# A helical minibinder against a bacterial ABM domain-containing protein

The starting design was a 63-residue minibinder that laid two helices against a bacterial ABM domain-containing protein.

Target sequence: MATAVVVQYRTRPGAAEENQRSIERVFGELAELHPEGLRYTALRMPDGVGFVHVAIVEGETALTDLPAFREFQAGAADRMAEPPVVTRAAVIGAYHP

Starting design: SSLETLYRDFVAQAREIIEAIKNAKDPETRRRAIERLKRAIQWYRAMAKYWKLLKEGKKEAQQ

Computed backbone of the complex, before any changes:
């Protein structure tokens, strides 16, 4: 049974758009590379500043090898309003068309 | 590895911020640099946990 890691955090109000743009660049690179063994979802919460990332990894996938992911990480600390929360969860179901 | 890359990037970032603290010309600039360092440490700790949990979860997927 696969395990998901959930990361939850909030940005400062003025940093949410930049945070979203940096995440969108990561997904642009993923769309070109199609790495195996990674299922990765990023969500922006209704309050406009909350973000949730859900990652399921079954193989060796190094997000940190992606230039856009390294850029996202490098700026993330400056954008955060509070410490992020990291949680491990069991995957009880997943569907993709 | 992702943990090694994360650590290396964190160390480089922290060194830059520490130099900014040392070179700050006024108290407000120093205060902001100290807050930057605190947030960088918090982010590093969370991401180190993230990568460790992903590694553990991968091993547990085979039962």
């Amino acid at each position: 049974m696969a395990t998901a890691v959930v990361v939850q955090y909030r940005t400062r109000p003025g940093a949410a758009e930049e945070n979203q743009r940096s995440i969108e660049r990561v997904f642009g690179e993923l769309a070109e590379l199609h790495p195996e063994g990674l299922r990765y979802t990023a969500l922006r919460m209704p309050d406009g500043v909350g973000f949730v990332h859900v990652a399921i990894v079954e193989g060796e996938t190094a997000l940190t090898d992606l230039p856009a992911f390294r850029e996202f990480q490098a700026g993330a600390a400056d954008r955060m309003a509070e410490p992020p929360v990291v949680t491990r969860a069991a995957v009880i179901g997943a569907y993709h068309p | 590895s992702s943990l090694e890359t994360l650590y290396r990037d964190f160390v480089a970032q922290a060194r830059e911020i520490i130099e900014a603290i040392k070179n700050a010309k006024d108290p407000e600039t120093r205060r902001r640099a100290i807050e930057r360092l605190k947030r960088a440490i918090q982010w590093y700790r969370a991401m180190a946990k993230y990568w460790k949990l992903l590694k553990e979860g991968k091993k547990e997927a085979q039962q």

All structures and binding effects described here were computed, not measured.

The binder's first helix ran along helical parts of the target, with binder D9 forming a salt bridge to target R70. The second helix supplied most of the interface. Its W43 sat among target Y9, F72, A76, A77, M80 and P84, its Y50 lay on the target's strands, and its far end reached the loop around target G59. Each step made one substitution in the baseline, the best design up to that point.

## Around target T64

Once S to Y at position 2 was in the sequence, predicted affinity was about unchanged. In the binder's first helix, S2 had packed against target T64 and hydrogen-bonded to it. Tyrosine kept only the packing, and binder W51 lost contact with target F69. The baseline retained serine.

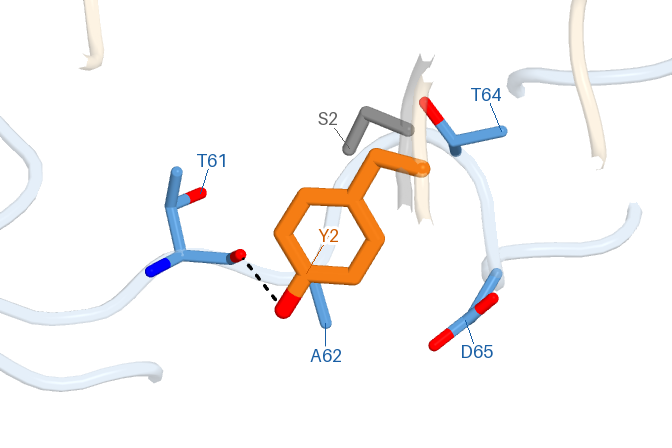
S to Y at position 2, with the old side chain in gray, the new one in orange and target T61, A62, T64 and D65 in blue. Throughout, dashed lines are the polar contacts of just the one model drawn; the text follows the consensus of the predictions, so the two can differ.

The takeaway for W to Y at position 51 was that predicted binding improved. On the second helix, tryptophan had rested against target L63, T64 and F69. Tyrosine stayed on T64 and added a hydrogen bond to target Q73, suggesting that a smaller ring with a polar tip suited this partly polar patch. Y51 joined the baseline.

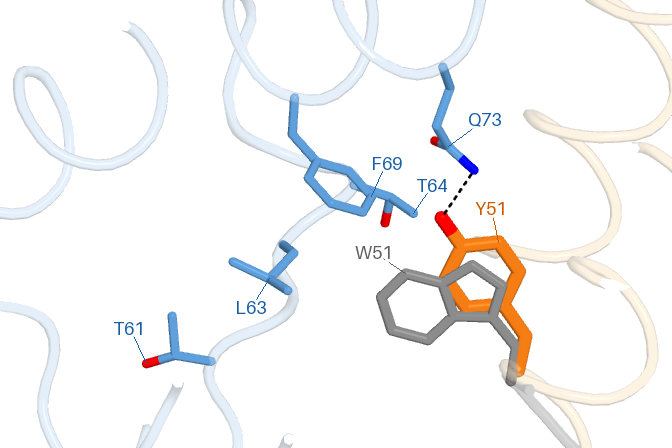
W to Y at position 51, with target L63, T64, F69 and Q73.

## Along the target helix at Q73 and A77

With M to H at position 47, modelled affinity sank far below the baseline. Methionine had only grazed target Q73, yet the histidine variant could not be placed reliably on the target. A rigid, polar ring may have fitted poorly where a flexible, nonpolar chain had been, though the contacts did not establish this. Methionine stayed.

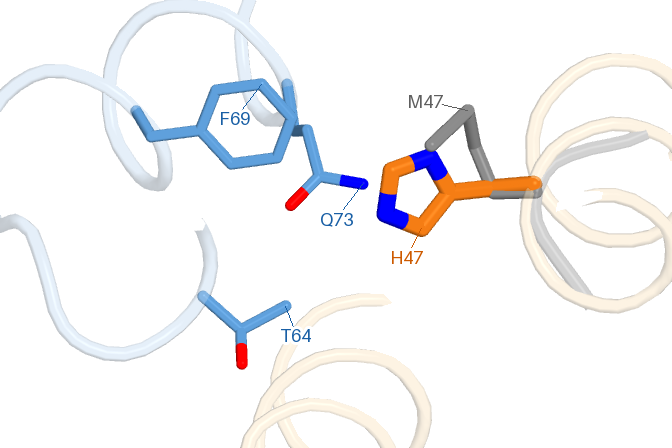
M to H at position 47, laid onto the earlier design's pose beside target T64, F69 and Q73.

Once W to M at position 43 was in place, predicted affinity was lower. Methionine preserved the contacts with target A76, A77, M80 and P84 but did not reach F72. Binder Q13 also lost its hydrogen bond to the target A74 backbone, and binder Y50 came off target A55. The broad indole ring probably filled this hydrophobic site better, and it was retained.

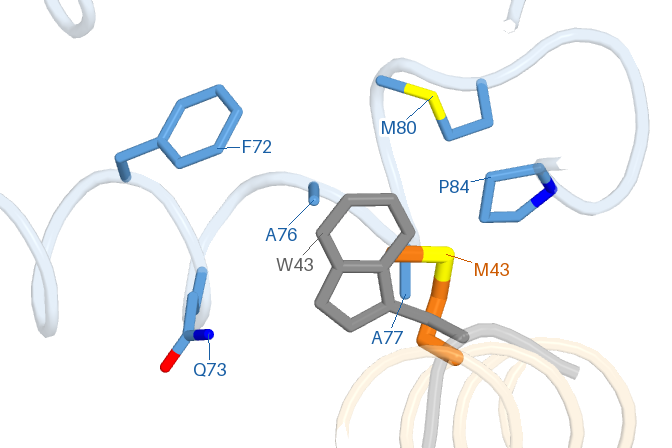
W to M at position 43, among target F72, A76, A77, M80 and P84.

For R to A at position 39, the prediction was that binding deteriorated. Both side chains lay against target A77, so the contacts left the decline unexplained. The baseline kept arginine.

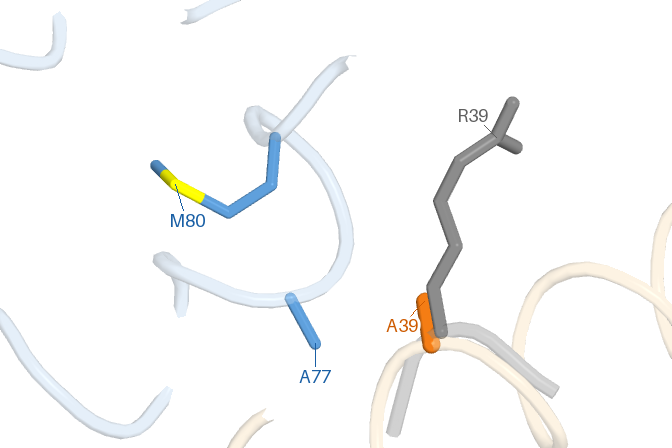
R to A at position 39, with target A77 and M80.

## The target's strands

The variant with A to L at position 61 stayed level with the baseline in computed affinity. Near the binder's C-terminus, alanine had made no lasting contact, whereas leucine reached target M1, A2, V57 and E58. Packing at this edge apparently added little, and the substitution was set aside.

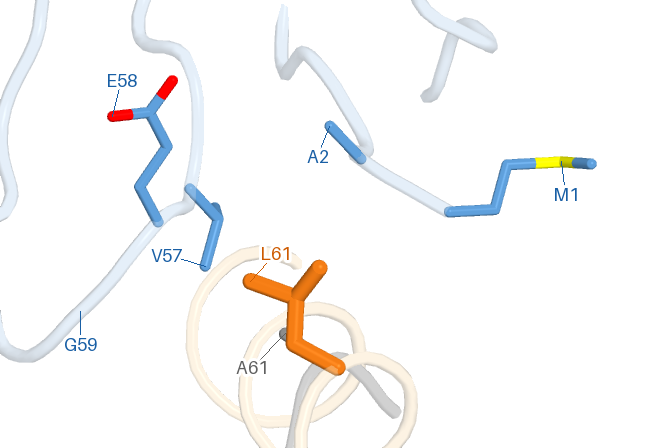
A to L at position 61, with target M1, A2, V57 and E58.

Once G to Y at position 57 was introduced, affinity was predicted to be lower. Glycine had no consistent partner, while the new ring lay on target strand residues T3 and V57. Accommodating that bulk may have cost more than the packing returned. Glycine remained.

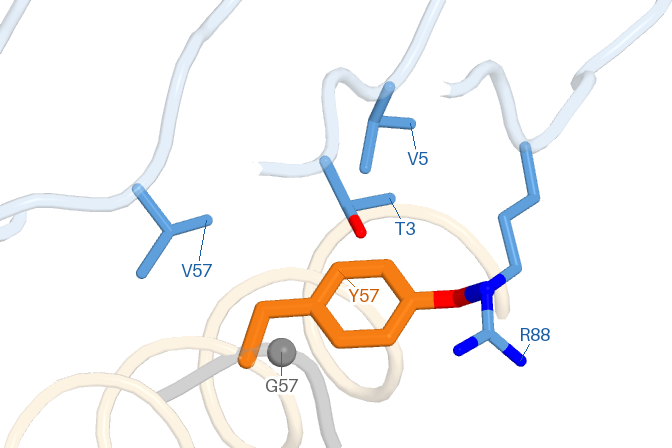
G to Y at position 57, with target T3, V5, V57 and R88.

The result for Y to F at position 50 was better predicted binding. Phenylalanine held the same strand contacts, target V5, V7 and A55, and added target F69 in a helix. The two rings differ only by a hydroxyl, which was probably costly to bury among nonpolar side chains. F50 was carried forward alongside Y51.

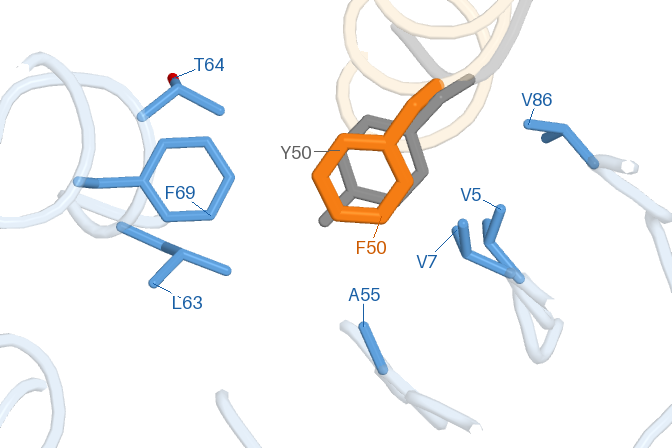
Y to F at position 50, among target V5, V7, A55, L63 and F69.

With F to D at position 50, expected affinity fell far below the new baseline. Phenylalanine had bridged target V5, V7, A55 and F69, but the aspartate variant gave no trustworthy bound structure. Together with the previous step, this suggested a site that favored a nonpolar ring, tolerated a hydroxyl and resisted a short, charged group. F50 stayed.

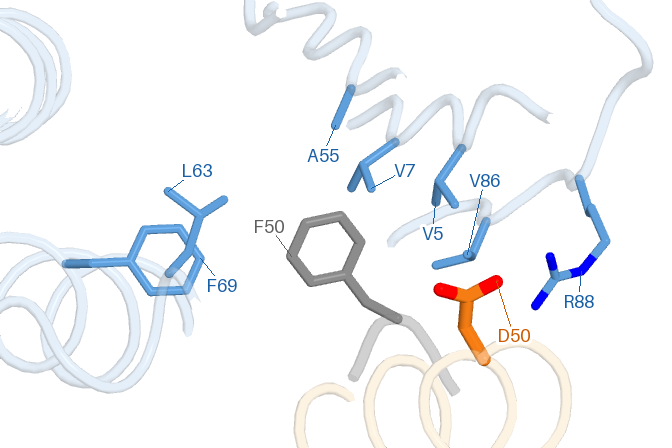
F to D at position 50, with target V5, V7, A55 and F69.

## The loops at target G59 and P84

Once K to Q at position 58 was in the sequence, predicted affinity was higher. In the baseline, lysine had leaned on target G59 and E60. Glutamine kept both, added target V57 and hydrogen-bonded to the backbone of target T61, although binder L54 lost its packing against V57. A neutral amide able to pair with the loop's backbone seemed the better match, despite the nearby acidic residues. Q58 entered the baseline.

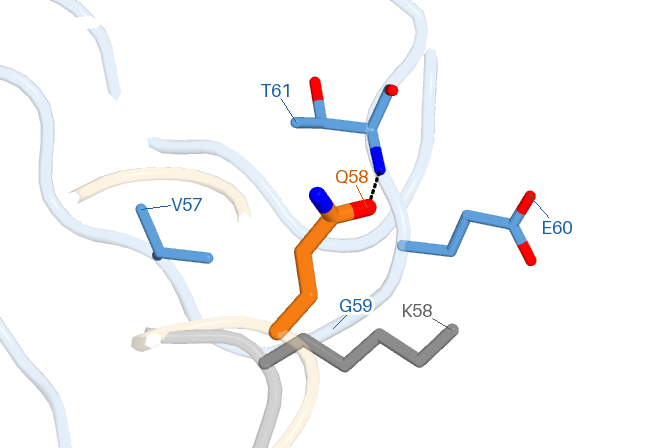
K to Q at position 58, with target V57, G59, E60 and T61.

The takeaway for A to W at position 46 was that modelled binding deteriorated sharply. Alanine had sat against target P84, and tryptophan spread over target P83, P84 and V86. Meanwhile binder W43 lost target Y9 and F72, and binder S2 lost its packing on target T64. The large ring probably wedged the binder out of position, so the local gain came at a wider cost. Alanine was kept.

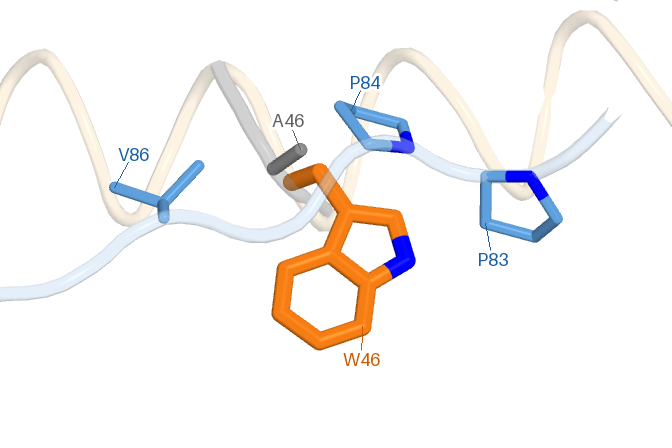
A to W at position 46, with target P83, P84 and V86.

## Around target V57

The variant with L to V at position 54 dropped below the baseline in predicted affinity. Leucine had brushed target V5, A55, V57, L63 and T64, while valine settled against V57 alone. Leucine's longer reach may have filled the space between these residues better, and beta-branched valine is also less favorable in a helix. Leucine remained.

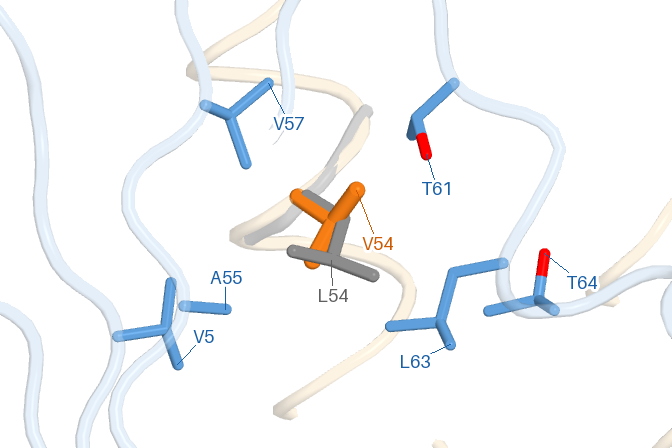
L to V at position 54, among target V5, A55, V57, L63 and T64.

Once A to L at position 61 was placed in the baseline that now included F50 and Q58, predicted affinity was again about unchanged. Alanine by then touched target E58. Leucine added target V57, and binder R39 gained a hydrogen bond to the target A81 backbone. Neither brought an evident benefit, and alanine stayed.

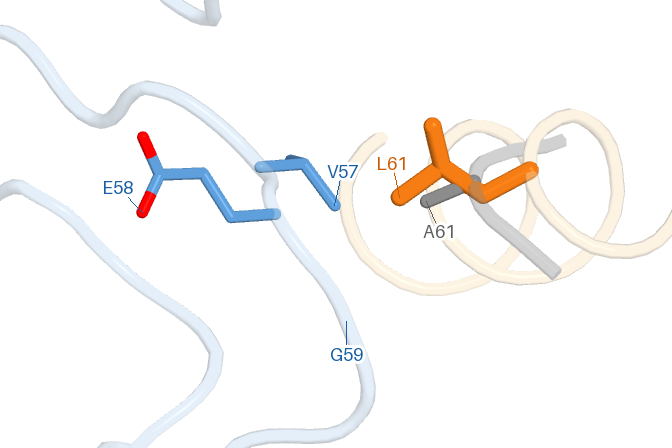
A to L at position 61, with target V57, E58 and G59.

## Beside target D65, A77 and P83

For S to A at position 2, the prediction was that binding held steady. Serine in this baseline hydrogen-bonded to target T64 and D65, whereas alanine only skimmed them. As with tyrosine earlier, giving up serine's hydrogen bonding had little effect, perhaps because water could take its place. The substitution was not adopted.

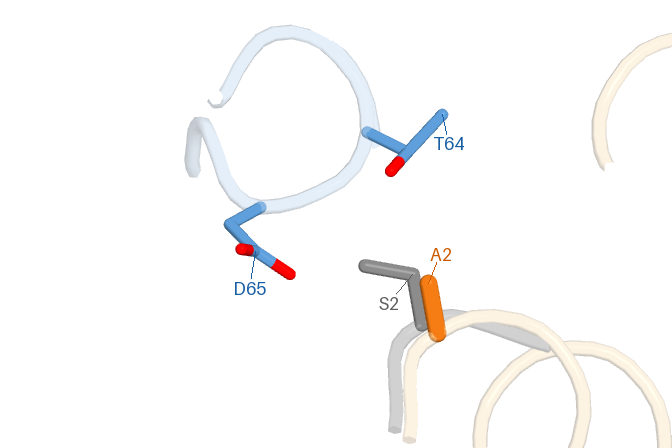
S to A at position 2, with target T64 and D65.

With A to L at position 40, computed affinity stayed level with the baseline. Leucine turned a glancing contact with target A77 into firmer packing, while binder W43 lost contact with target Y9. The two changes may have offset each other, or both may have been minor. Alanine was retained.

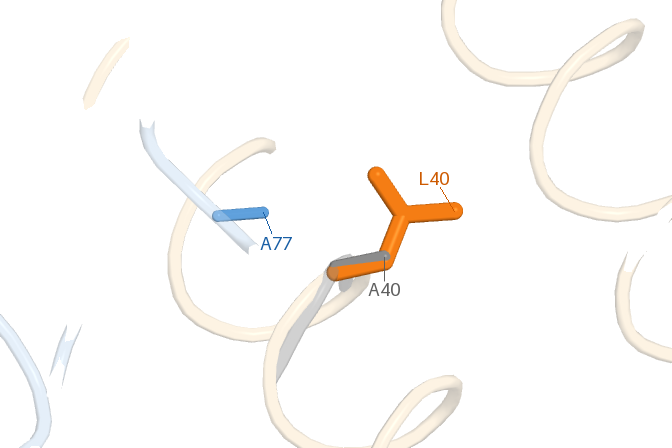
A to L at position 40, beside target A77.

Once Q to A at position 42 was in place, expected affinity was essentially the same. Alanine rested on target P83 as glutamine had, suggesting that this loop contact did not need the amide. The baseline kept glutamine.

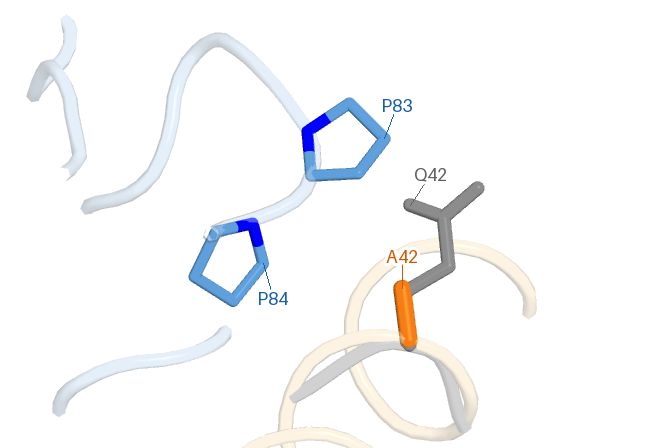
Q to A at position 42, with target P83 and P84.

## The whole interface

The best design of the series combined W to Y at position 51, Y to F at position 50 and K to Q at position 58. Its predicted binding was far better than that of the start, and its interface was modelled with confidence.

Final design: SSLETLYRDFVAQAREIIEAIKNAKDPETRRRAIERLKRAIQWYRAMAKFYKLLKEGQKEAQQ

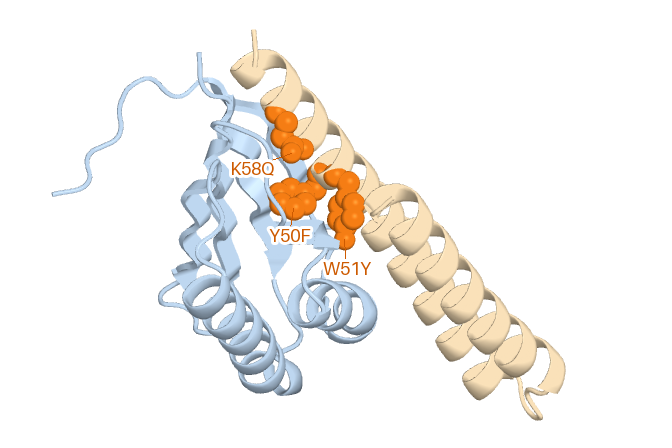
The final complex, with the target in pale blue, the binder in pale orange and the side chains that differ from the start as orange spheres.

The predictions favored an interface carried by aromatic residues on the binder's second helix. Position 43 did better with tryptophan, set between the target's F72 helix and P84 loop. Position 50 did best with phenylalanine, on target V5, V7, A55, L63 and F69. Position 51 preferred tyrosine to tryptophan, although its hydrogen bond to target Q73 was absent from the final model, where it packed against target T64 and F69. Beyond this core, glutamine at position 58 suited the backbone of the target's loop. Salt bridges from binder D9, R36 and E60 to target R70, D78 and R88, respectively, were present but went untested.

The predictions also favored keeping binder R39, M47 and L54, despite their modest contacts, while positions 2, 40, 42 and 61 tolerated the substitutions tried. They argued against bulky rings at positions 46 and 57, histidine at 47 and a negative charge at 50. Added contact alone was a poor guide, and the favored side chains were those that appeared to match the size and polarity of their sites.